# Reading a Charged, Greasy Surface: A Nanobody Against a DUF3471 Domain

How does a protein grip a surface that is oily in the middle but dotted with charges of both signs? The oily part rewards side chains that shed water, while each charge wants an opposite partner or at least no matching neighbor. A binder has to satisfy both demands at once.

The target is the DUF3471 domain-containing protein from Xanthomonas campestris pv. translucens, and the sequence shown may be one domain of it. The binder is a nanobody, a single antibody domain that reaches its target mainly through three loops, CDR1 to CDR3. Structures and binding effects here are all computed, not measured, and may be mistaken.

Target sequence: MRRIYSDVHGAAAYVAPATQLTLAADILTGYAGTYLGKKVGDIRVAVEGDHLKLTAGALVATLRAESQTRFFAEERDLRFVFAQATHASVRQLSVYESGAIVETATAR

Starting binder sequence: EVQLVESGGGLVQAGGFLRLSCELRGSISNFGGMAWFRQAPGKEREFVAGMSYKTEYAEFVKGRFTISRDNAKSTVYLQMSSLKPEDTAIYFCARMLKLFRDLRGGEYDYWGRGTQVTVSS

Backbone model:
């Protein structure tokens, strides 16, 4: 039997990590800005208190740090990794969903 | 707890229009892909239109329906025009489990109860 879609009734709900790292404000500020994603287009990242907030179209995510460069979303099984490209002037953002890379974006 | 509530169905003449609404309740910031499916009596449930990181329509839509989103109201709409008797079905909205997946092969974890659309000739 061939399905056009899948029902996953009863799938486990996402549970965000219970703890986060508190990063210095200048580190958070360094990640803020607009990124251009290959799939989603414009991604806006802003500092909000002691964490980051990300918006991209319908996606709104509260990003809390797991490390200096890696953030988890409170809302969904997403991870956000901020890195500079091999040439020093361009910051890159990689998005992982359930452990798989699903988006890359470059700072504008 | 997440709930999907459809509304806007009803009886309409062929060539008419309807706007269906799907409100996501129980969560205002934690949703991803949303899609409309339909099921006519005796037929399998089929994809109509969806919105995730991109927008997709079933081929039979042929430009007659438009999906849209109002994030402030946590609501997805299906604007239907040029309705035909063949569009008669129960229309369901569903939430796609993962955001970054194709809507046709996506995994849907929540479904609404559906809203009846009846198009008379």
């Amino acid at each position: 039997m061939r399905r056009i879609y899948s029902d996953v009734h009863g799938a486990a709900a996402y549970v965000a990590p219970a703890t986060q790292l508190t990063l210095a404000a200048d580190i958070l500020t360094g990640y803020a800005g607009t990124y251009l994603g290959k799939k989603v287009g414009d991604i806006r990242v802003a500092v909000e208190g002691d964490h980051l907030k990300l918006t991209a179209g319908a996606l709104v995510a509260t990003l809390r740090a797991e490390s200096q460069t890696r953030f988890f979303a409170e809302e969904r099984d997403l991870r956000f990794v901020f890195a500079q490209a091999t040439h020093a002037s361009v910051r890159q953002l990689s998005v992982y969903e359930s452990g798989a890379i699903v988006e890359t974006a470059t700072a504008r | 707890e997440v709930q999907l509530v459809e509304s806007g169905g009803g009886l309409v003449q062929a060539g008419g229009f309807l706007r269906l609404s799907c409100e996501l309740r129980g969560s205002i910031s934690n949703f991803g892909g949303m899609a409309w499916f339909r099921q006519a009596p005796g037929k399998e449930r089929e994809f109509v239109a969806g919105m995730s990181y991109k927008t997709e329509y079933a081929e039979f839509v042929k430009g007659r329906f438009t999906i849209s989103r109002d994030n402030a109201k946590s609501t997805v709409y299906l604007q239907m025009s040029s309705l035909k008797p063949e569009d008669t079905a129960i229309y369901f909205c569903a939430r796609m489990l993962k955001l970054f997946r194709d809507l046709r092969g996506g995994e849907y974890d929540y479904w609404g109860r559906g809203t009846q659309v009846t198009v008379s000739s």

Residues are numbered sequentially along each chain. On the target, Val40, Leu59, Leu78 and Val102 supply grease, Glu75, Glu97 and Glu103 carry negative charge, and Lys39 and Arg76 carry positive charge. Each mutant below is compared with the running best, which at first is the starting design.

## The far end of CDR3

In the binder's CDR3, Arg104 packs against target Ile4 and pairs backbone to backbone with Tyr5, while Glu107 lies against Ser6 and Val8. Ser29, in CDR1, only grazes Glu75. What happens with S29R + R104L + E107P? The mutant is expected to hurt binding, so the running best stays. The model finds no reliable placement for the new side chains. Proline is smaller than glutamate and uncharged, which may cost contact at 107, but the three substitutions can't be separated.

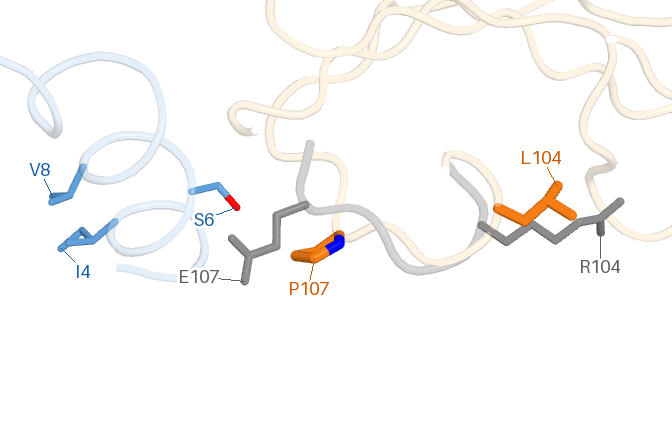
Close-up of E107P and R104L near target Ile4, Ser6 and Val8, with the old side chains gray, the new ones orange and the target's residues blue. These views use one predicted model apiece and draw its polar contacts as dashes; a bond that most other predictions lack is treated as absent in the text.

Nearby, the binder's Asp109 lightly touches target Val8 and His9. Could a large aromatic ring do more there, as in D109W? This substitution is predicted to be very harmful, and it is not kept. The modelled pose can't be trusted in detail, but tryptophan is far bulkier than aspartate and may simply crowd this spot.

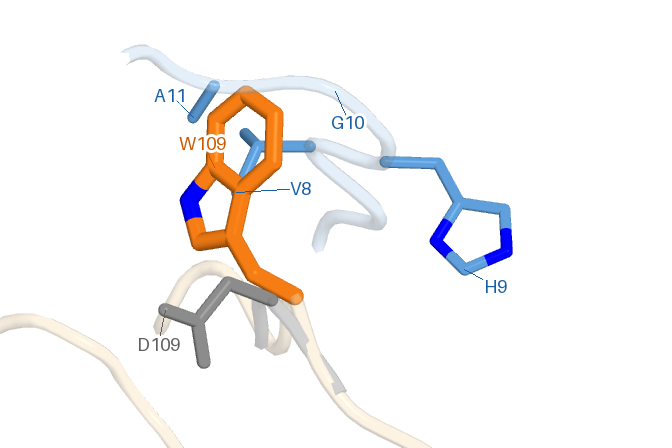
Close-up of D109W, laid onto the earlier design's pose, near target Val8, His9, Gly10 and Ala11.

Does position 104 need arginine's length and charge, or will R104V do? The substitution is predicted to be neutral, and the running best is left as it was. Val104 still packs on target Ile4, although the backbone pairing with Tyr5 is no longer seen. Contact with an oily residue like Ile4 probably doesn't depend on a charge.

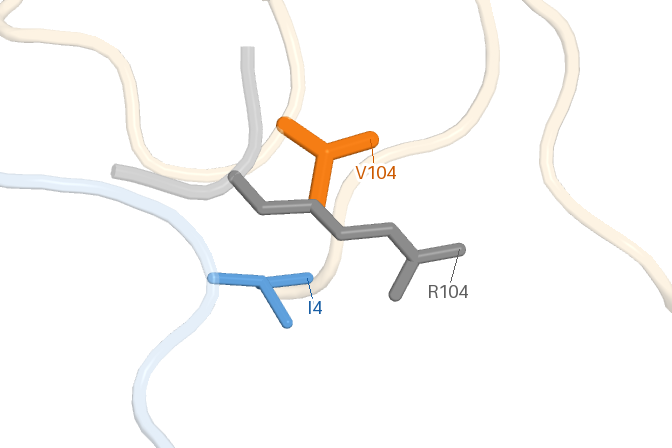
Close-up of R104V near target Ile4.

## The oily patch under Tyr53 and Phe100

Binder Tyr53, in CDR2, packs on target Lys39 and Val40. Phe100, in CDR3, packs on Val40, Val102 and Glu103, and its backbone hydrogen-bonds to Glu97. Tyr108 packs on Tyr5 and pairs through its backbone with Ser6 and Val8, while Gly32 in CDR1 just reaches Arg76. How does G32Y + Y53N + F100Y + Y108L fare? Computed binding goes down sharply, and the mutant is dropped. None of the four new contacts can be read with confidence. Asn53 is small and polar where an aromatic ring had packed, a likely loss, though the blame can't be assigned to one change.

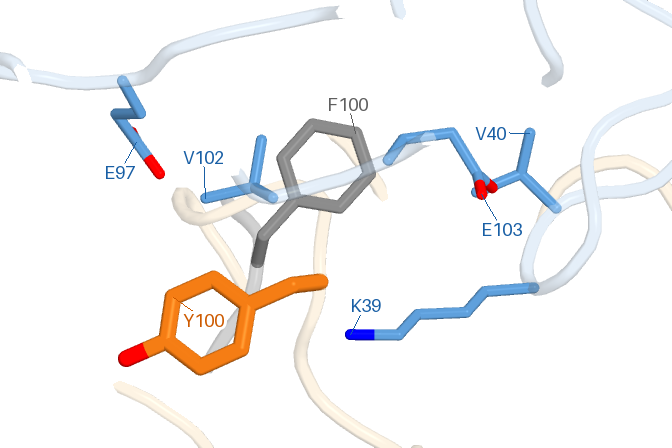
Close-up of F100Y near target Lys39, Val40, Glu97, Val102 and Glu103.

Would an oily but non-aromatic residue serve at 53, in Y53L + R95N + F100Y + Y108R? The combination is predicted to be strongly deleterious, and the running best stands. R95N removes a positive charge that sits near the target's like-charged Arg76, yet any relief there doesn't rescue the mutant. Again the new interface is not modelled reliably. Y108R puts a charge where a ring had packed on Tyr5, which may be part of the cost.

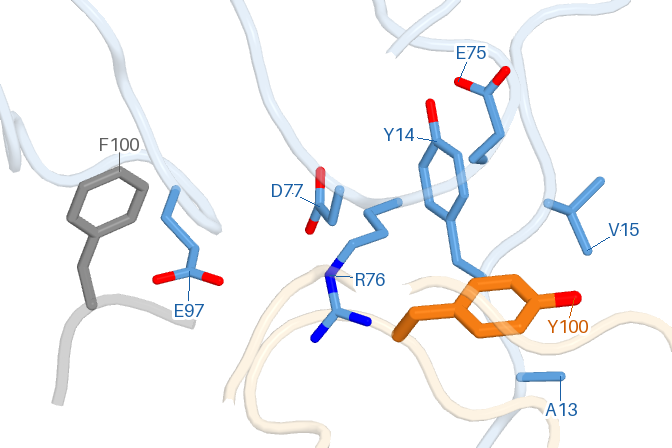
Close-up of F100Y, laid onto the earlier design's pose, near target Ala13, Tyr14, Val15, Glu75, Arg76, Asp77 and Glu97.

What if every substitution keeps an aromatic ring: F31Y + Y53W + F100Y? This one is also expected to hurt, though less drastically, and it isn't adopted. Phe31, in CDR1, had only brushed Arg76, so the established contacts at stake are those of Tyr53 and Phe100. Their replacements have no dependable pose. Tyrosine's added polar group may suit the oily surroundings of 100 poorly, but F100Y has never been tried alone.

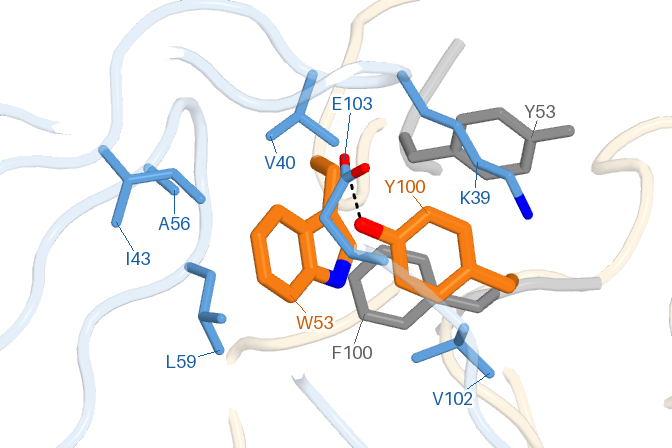
Close-up of F100Y and Y53W near target Lys39, Val40, Ile43, Ala56, Leu59, Val102 and Glu103.

## Along the middle of CDR3

Met96 sits in CDR3 and scarcely meets target Arg76. Does its oily side chain matter, or can it become polar, as in M96N? The substitution is predicted to be beneficial, and the mutant becomes the running best. Asn96 itself makes no steady contact. Instead the whole pose shifts: the binder's Phe92 now packs on Ile4, while Phe37 leaves Tyr5, Arg95 moves away from Arg76, and Leu97 loses its backbone hydrogen bond to Arg76. These changes don't clearly explain the gain.

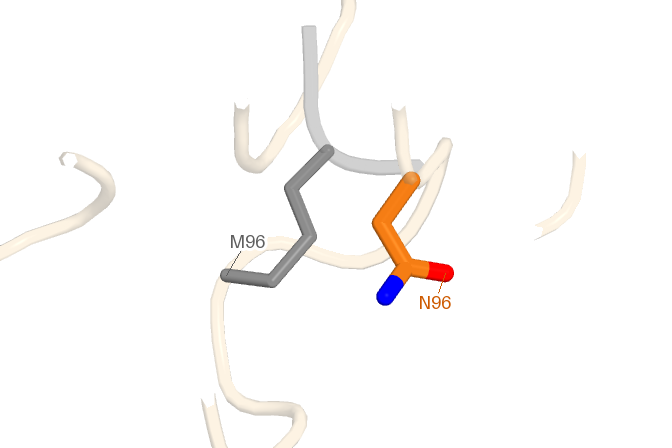
Close-up of M96N, with no target residue near enough to be drawn.

In this new pose, Leu97 packs on target Ala11, the side chain of Tyr110 hydrogen-bonds to Ala11's backbone, and Phe100 also covers Lys39, Leu78 and Glu97. Can L97N + F100I + Y110W preserve that? Computed binding falls a long way, and the running best is unchanged. The replacements can't be placed with certainty. Isoleucine is oily but lacks phenylalanine's flat ring, so it may cover less of the patch, though its two companions could be at fault too.

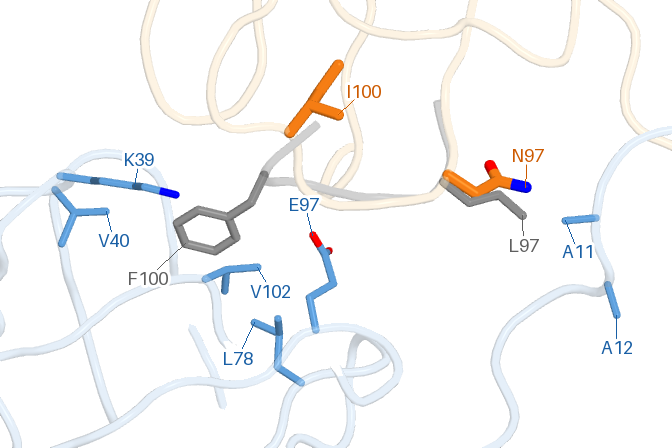
Close-up of F100I and L97N, laid onto the earlier design's pose, near target Ala11, Ala12, Lys39, Val40, Leu78, Glu97 and Val102.

Leu99 packs on target Leu59, and its backbone hydrogen-bonds to Glu97. Is its side chain needed, or can the loop accept L99G + F100K + D109S? The trio is predicted to be highly harmful and is set aside. No trustworthy new contacts emerge. Glycine has no side chain to cover Leu59, and lysine brings charge into an oily area; either could contribute.

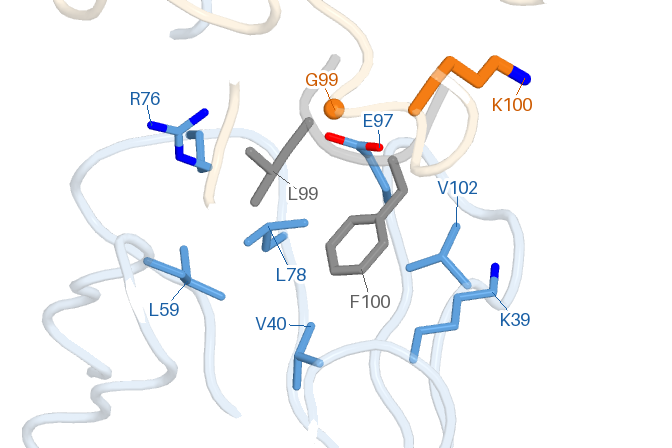
Close-up of F100K and L99G, laid onto the earlier design's pose, near target Lys39, Val40, Leu59, Arg76, Leu78, Glu97 and Val102.

Lys98 lies along target Glu97. Can a shorter, uncharged side chain replace it, as in K98N? On its own, this substitution is predicted to be severely deleterious, and lysine stays. The model offers no firm pose for Asn98. Asparagine is shorter than lysine and may not reach far enough to keep the packing on Glu97.

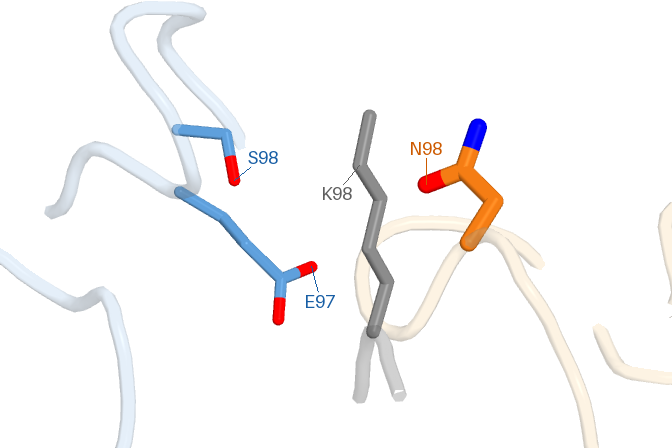
Close-up of K98N, laid onto the earlier design's pose, near target Glu97 and Ser98.

## CDR1 and its neighbors

Asn30, in CDR1, packs on target Glu75, and its side chain hydrogen-bonds to that residue's backbone. Phe31 makes a backbone hydrogen bond to Arg76, and Ser52 in CDR2 skims Ala58. What do the small changes N30D + F31Y + S52T + Y110F do? Together they are expected to hurt, and none is carried forward. Asp30 loses its hold on Glu75, perhaps because both are negative, and merely grazes Arg76. Tyr31 keeps its backbone bond, Thr52 has no lasting contact, and Phe110 trades its hydrogen bond to Ala11 for packing on Val8 and Ala11. Ile28 newly packs on Ala13, which isn't enough to compensate.

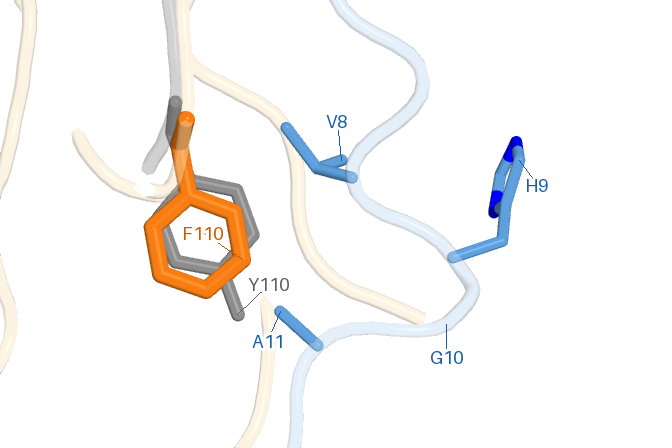
Close-up of Y110F near target Val8, His9, Gly10 and Ala11.

Do larger side chains find more to hold in N30Y + K98W + D109R? Computed binding drops steeply, and the running best remains. The old contacts at stake are those of Asn30 with Glu75 and Lys98 with Glu97; Asp109 only skirts Val8 and Ala11. The new ones can't be resolved. K98W gives up the positive charge facing Glu97, a possible cost, but the effects are entangled.

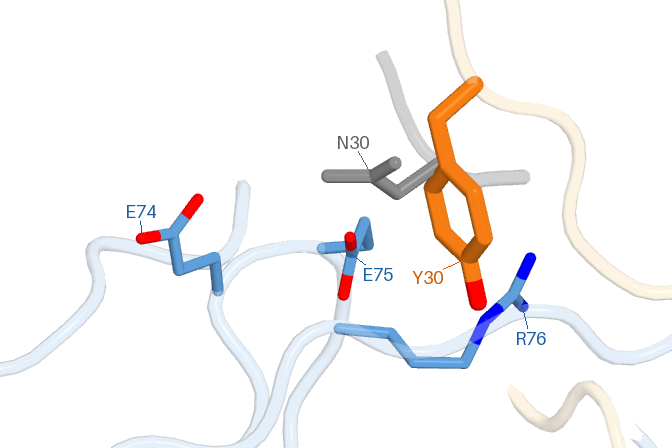
Close-up of N30Y, laid onto the earlier design's pose, near target Glu74, Glu75 and Arg76.

With Asn96 now in place and the pose shifted, does D109W behave differently than it did in the starting design? It is again predicted to be very harmful by itself, and Asp109 is retained. That residue's light touch on Val8 and Ala11 gives way to an unreliable model, and tryptophan's bulk remains the simplest suspect.

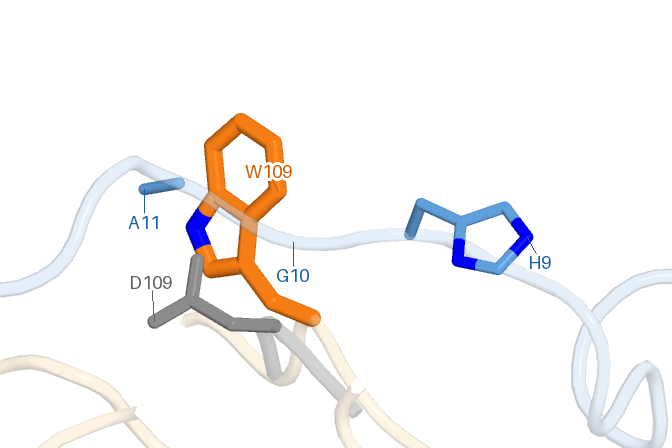
Close-up of D109W, laid onto the earlier design's pose, near target His9, Gly10 and Ala11.

A negative charge near Arg76 sounds appealing. How does it fare in G32D + Y53Q + L99V + F100L? The mutant is predicted to be strongly deleterious and is not kept. Its interface can't be read reliably. Tyr53 and Phe100 both lose their aromatic rings, which may outweigh anything Asp32 offers, so this result says little about Asp32 itself.

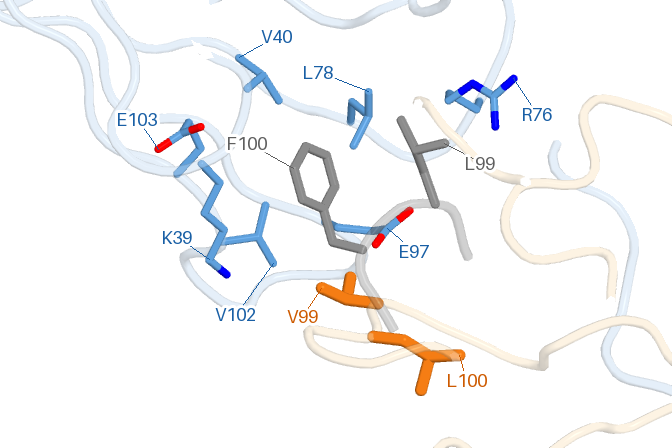
Close-up of F100L and L99V, laid onto the earlier design's pose, near target Lys39, Val40, Arg76, Leu78, Glu97, Val102 and Glu103.

## Around Arg76 and Glu97

Arg101, in CDR3, has only a faint contact with target Glu97. Is it dispensable, as R101G would test? The substitution is expected to hurt, so arginine stays. Gly101 touches Glu97 just as faintly. The pose shifts: Arg69 packs on Ala58, Asn96 gains a backbone hydrogen bond to Arg76, Arg95 returns close to that like-charged residue, and Phe31 loses its backbone bond there. This mixed picture doesn't settle the cause.

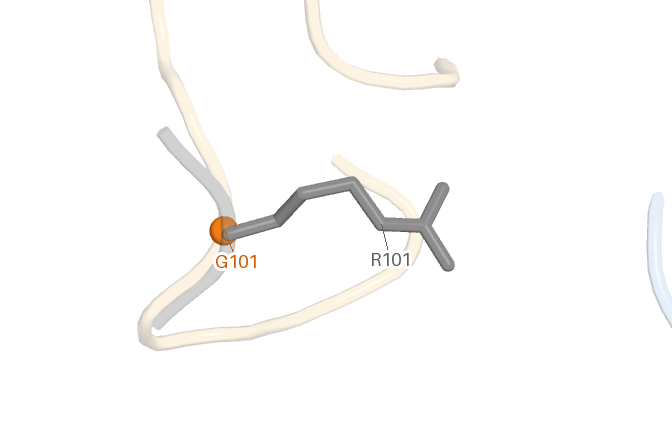
Close-up of R101G, with no target residue near enough to be drawn.

How does the same glycine behave in company, in G32S + L99Y + R101G + D109W? This combination is predicted to be helpful, and all four substitutions enter the running best. Tyr99 keeps both the packing on Leu59 and the backbone bond to Glu97, and its ring probably suits that oily contact. Trp109 now packs on Tyr5, Ala11 and Ala12, while Ser32 and Gly101 make only slight contacts. Arg69 and Asn71 settle on Ala58, Arg95 again nears Arg76, and Phe92 leaves Ile4. No single change can claim the gain.

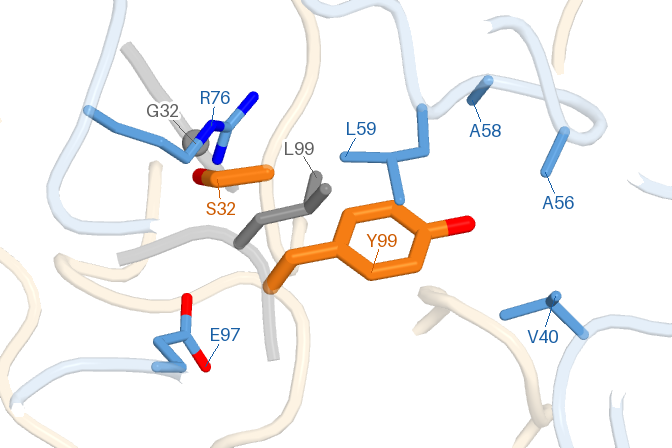
Close-up of L99Y and G32S near target Val40, Ala56, Ala58, Leu59, Arg76 and Glu97.

What follows from F31I + S32D + W109D, which charges CDR1 and restores the original aspartate at 109? Computed binding goes up, and this mutant is the new running best. Asp32 packs on Ala58 and forms a salt bridge with Arg76, an attraction of opposite charges that likely helps. Ile31 trades Phe31's backbone bond for a light touch on Ala58, and Asp109 gives up Trp109's packing. Asn96 gains backbone and side-chain hydrogen bonds to Arg76, and Leu97 a backbone one. Asn71 leaves Ala58, and Phe100 no longer packs on Leu59 or Glu97. The three effects remain unseparated.

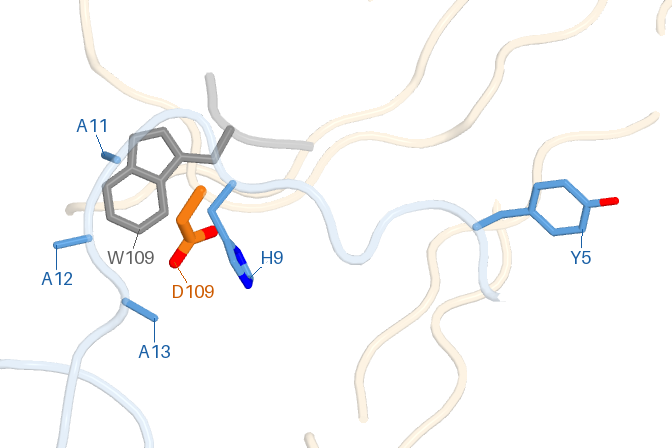
Close-up of W109D near target Tyr5, His9, Ala11, Ala12 and Ala13.

Must residue 98 be positive, or can K98E work beside Glu97? The substitution is predicted to be harmless but no improvement, so Lys98 stays. Glu98 still packs on Glu97 despite the matching charge, and it hydrogen-bonds to Ser98 as the pose shifts. That new bond may offset the repulsion.

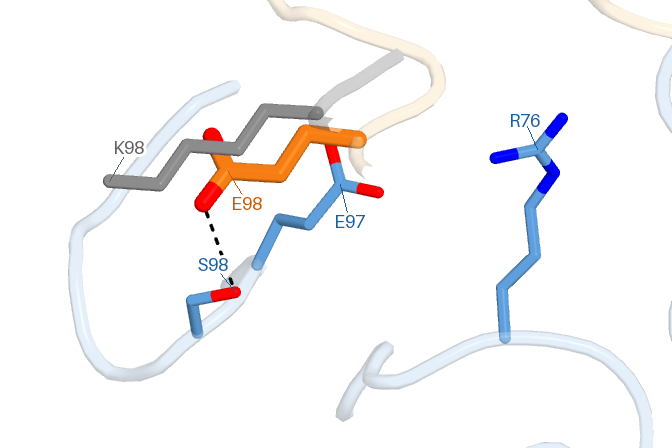
Close-up of K98E near target Arg76, Glu97 and Ser98.

## The interface as a whole

The best design overall carries F31I + G32D + M96N + L99Y + R101G relative to the start, with aspartate at 109. Its predicted binding is far better than the starting design's.

Final binder sequence: EVQLVESGGGLVQAGGFLRLSCELRGSISNIDGMAWFRQAPGKEREFVAGMSYKTEYAEFVKGRFTISRDNAKSTVYLQMSSLKPEDTAIYFCARNLKYFGDLRGGEYDYWGRGTQVTVSS

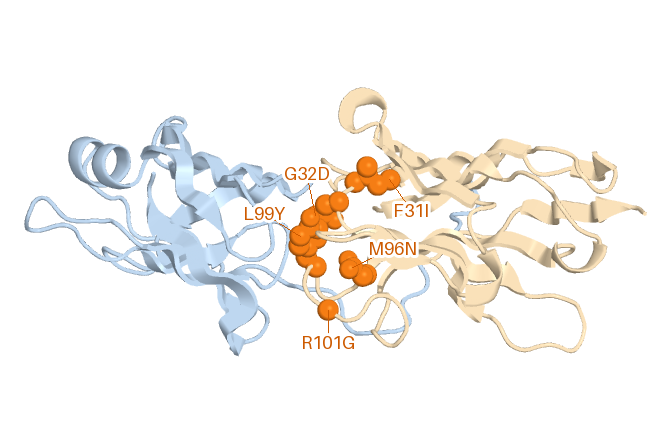
The whole final complex, with the target pale blue, the binder pale orange, and the side chains that differ from the start shown as orange spheres.

## What this target wants from a binder

The predictions favor an aromatic pair on the oily patch: Tyr53 over Lys39 and Val40, and Phe100 over Val40, Leu78 and Val102. Every mutant that alters either one fares worse, but always alongside other substitutions, so this is strong suspicion rather than proof. At 99, a sizeable oily or aromatic side chain, Leu or Tyr, fits against Leu59.

Near Arg76, they favor a negative or polar partner. Asp32 does well in the final combination, although it also appears in a failed one, and Asn96 is helpful on its own. Opposite Glu97, a long side chain at 98 seems to matter more than its charge: Lys and Glu come out alike, while Asn alone is very harmful.

Position 104 tolerates valine. At 109, aspartate is the safer choice, since tryptophan alone is twice predicted to be very harmful and appears in a success only with partners. Gly101 also depends on its company. What the predictions advise against is shrinking residue 98, adding bulk at 109 by itself, or trading the rings at 53 and 100 for smaller or charged side chains.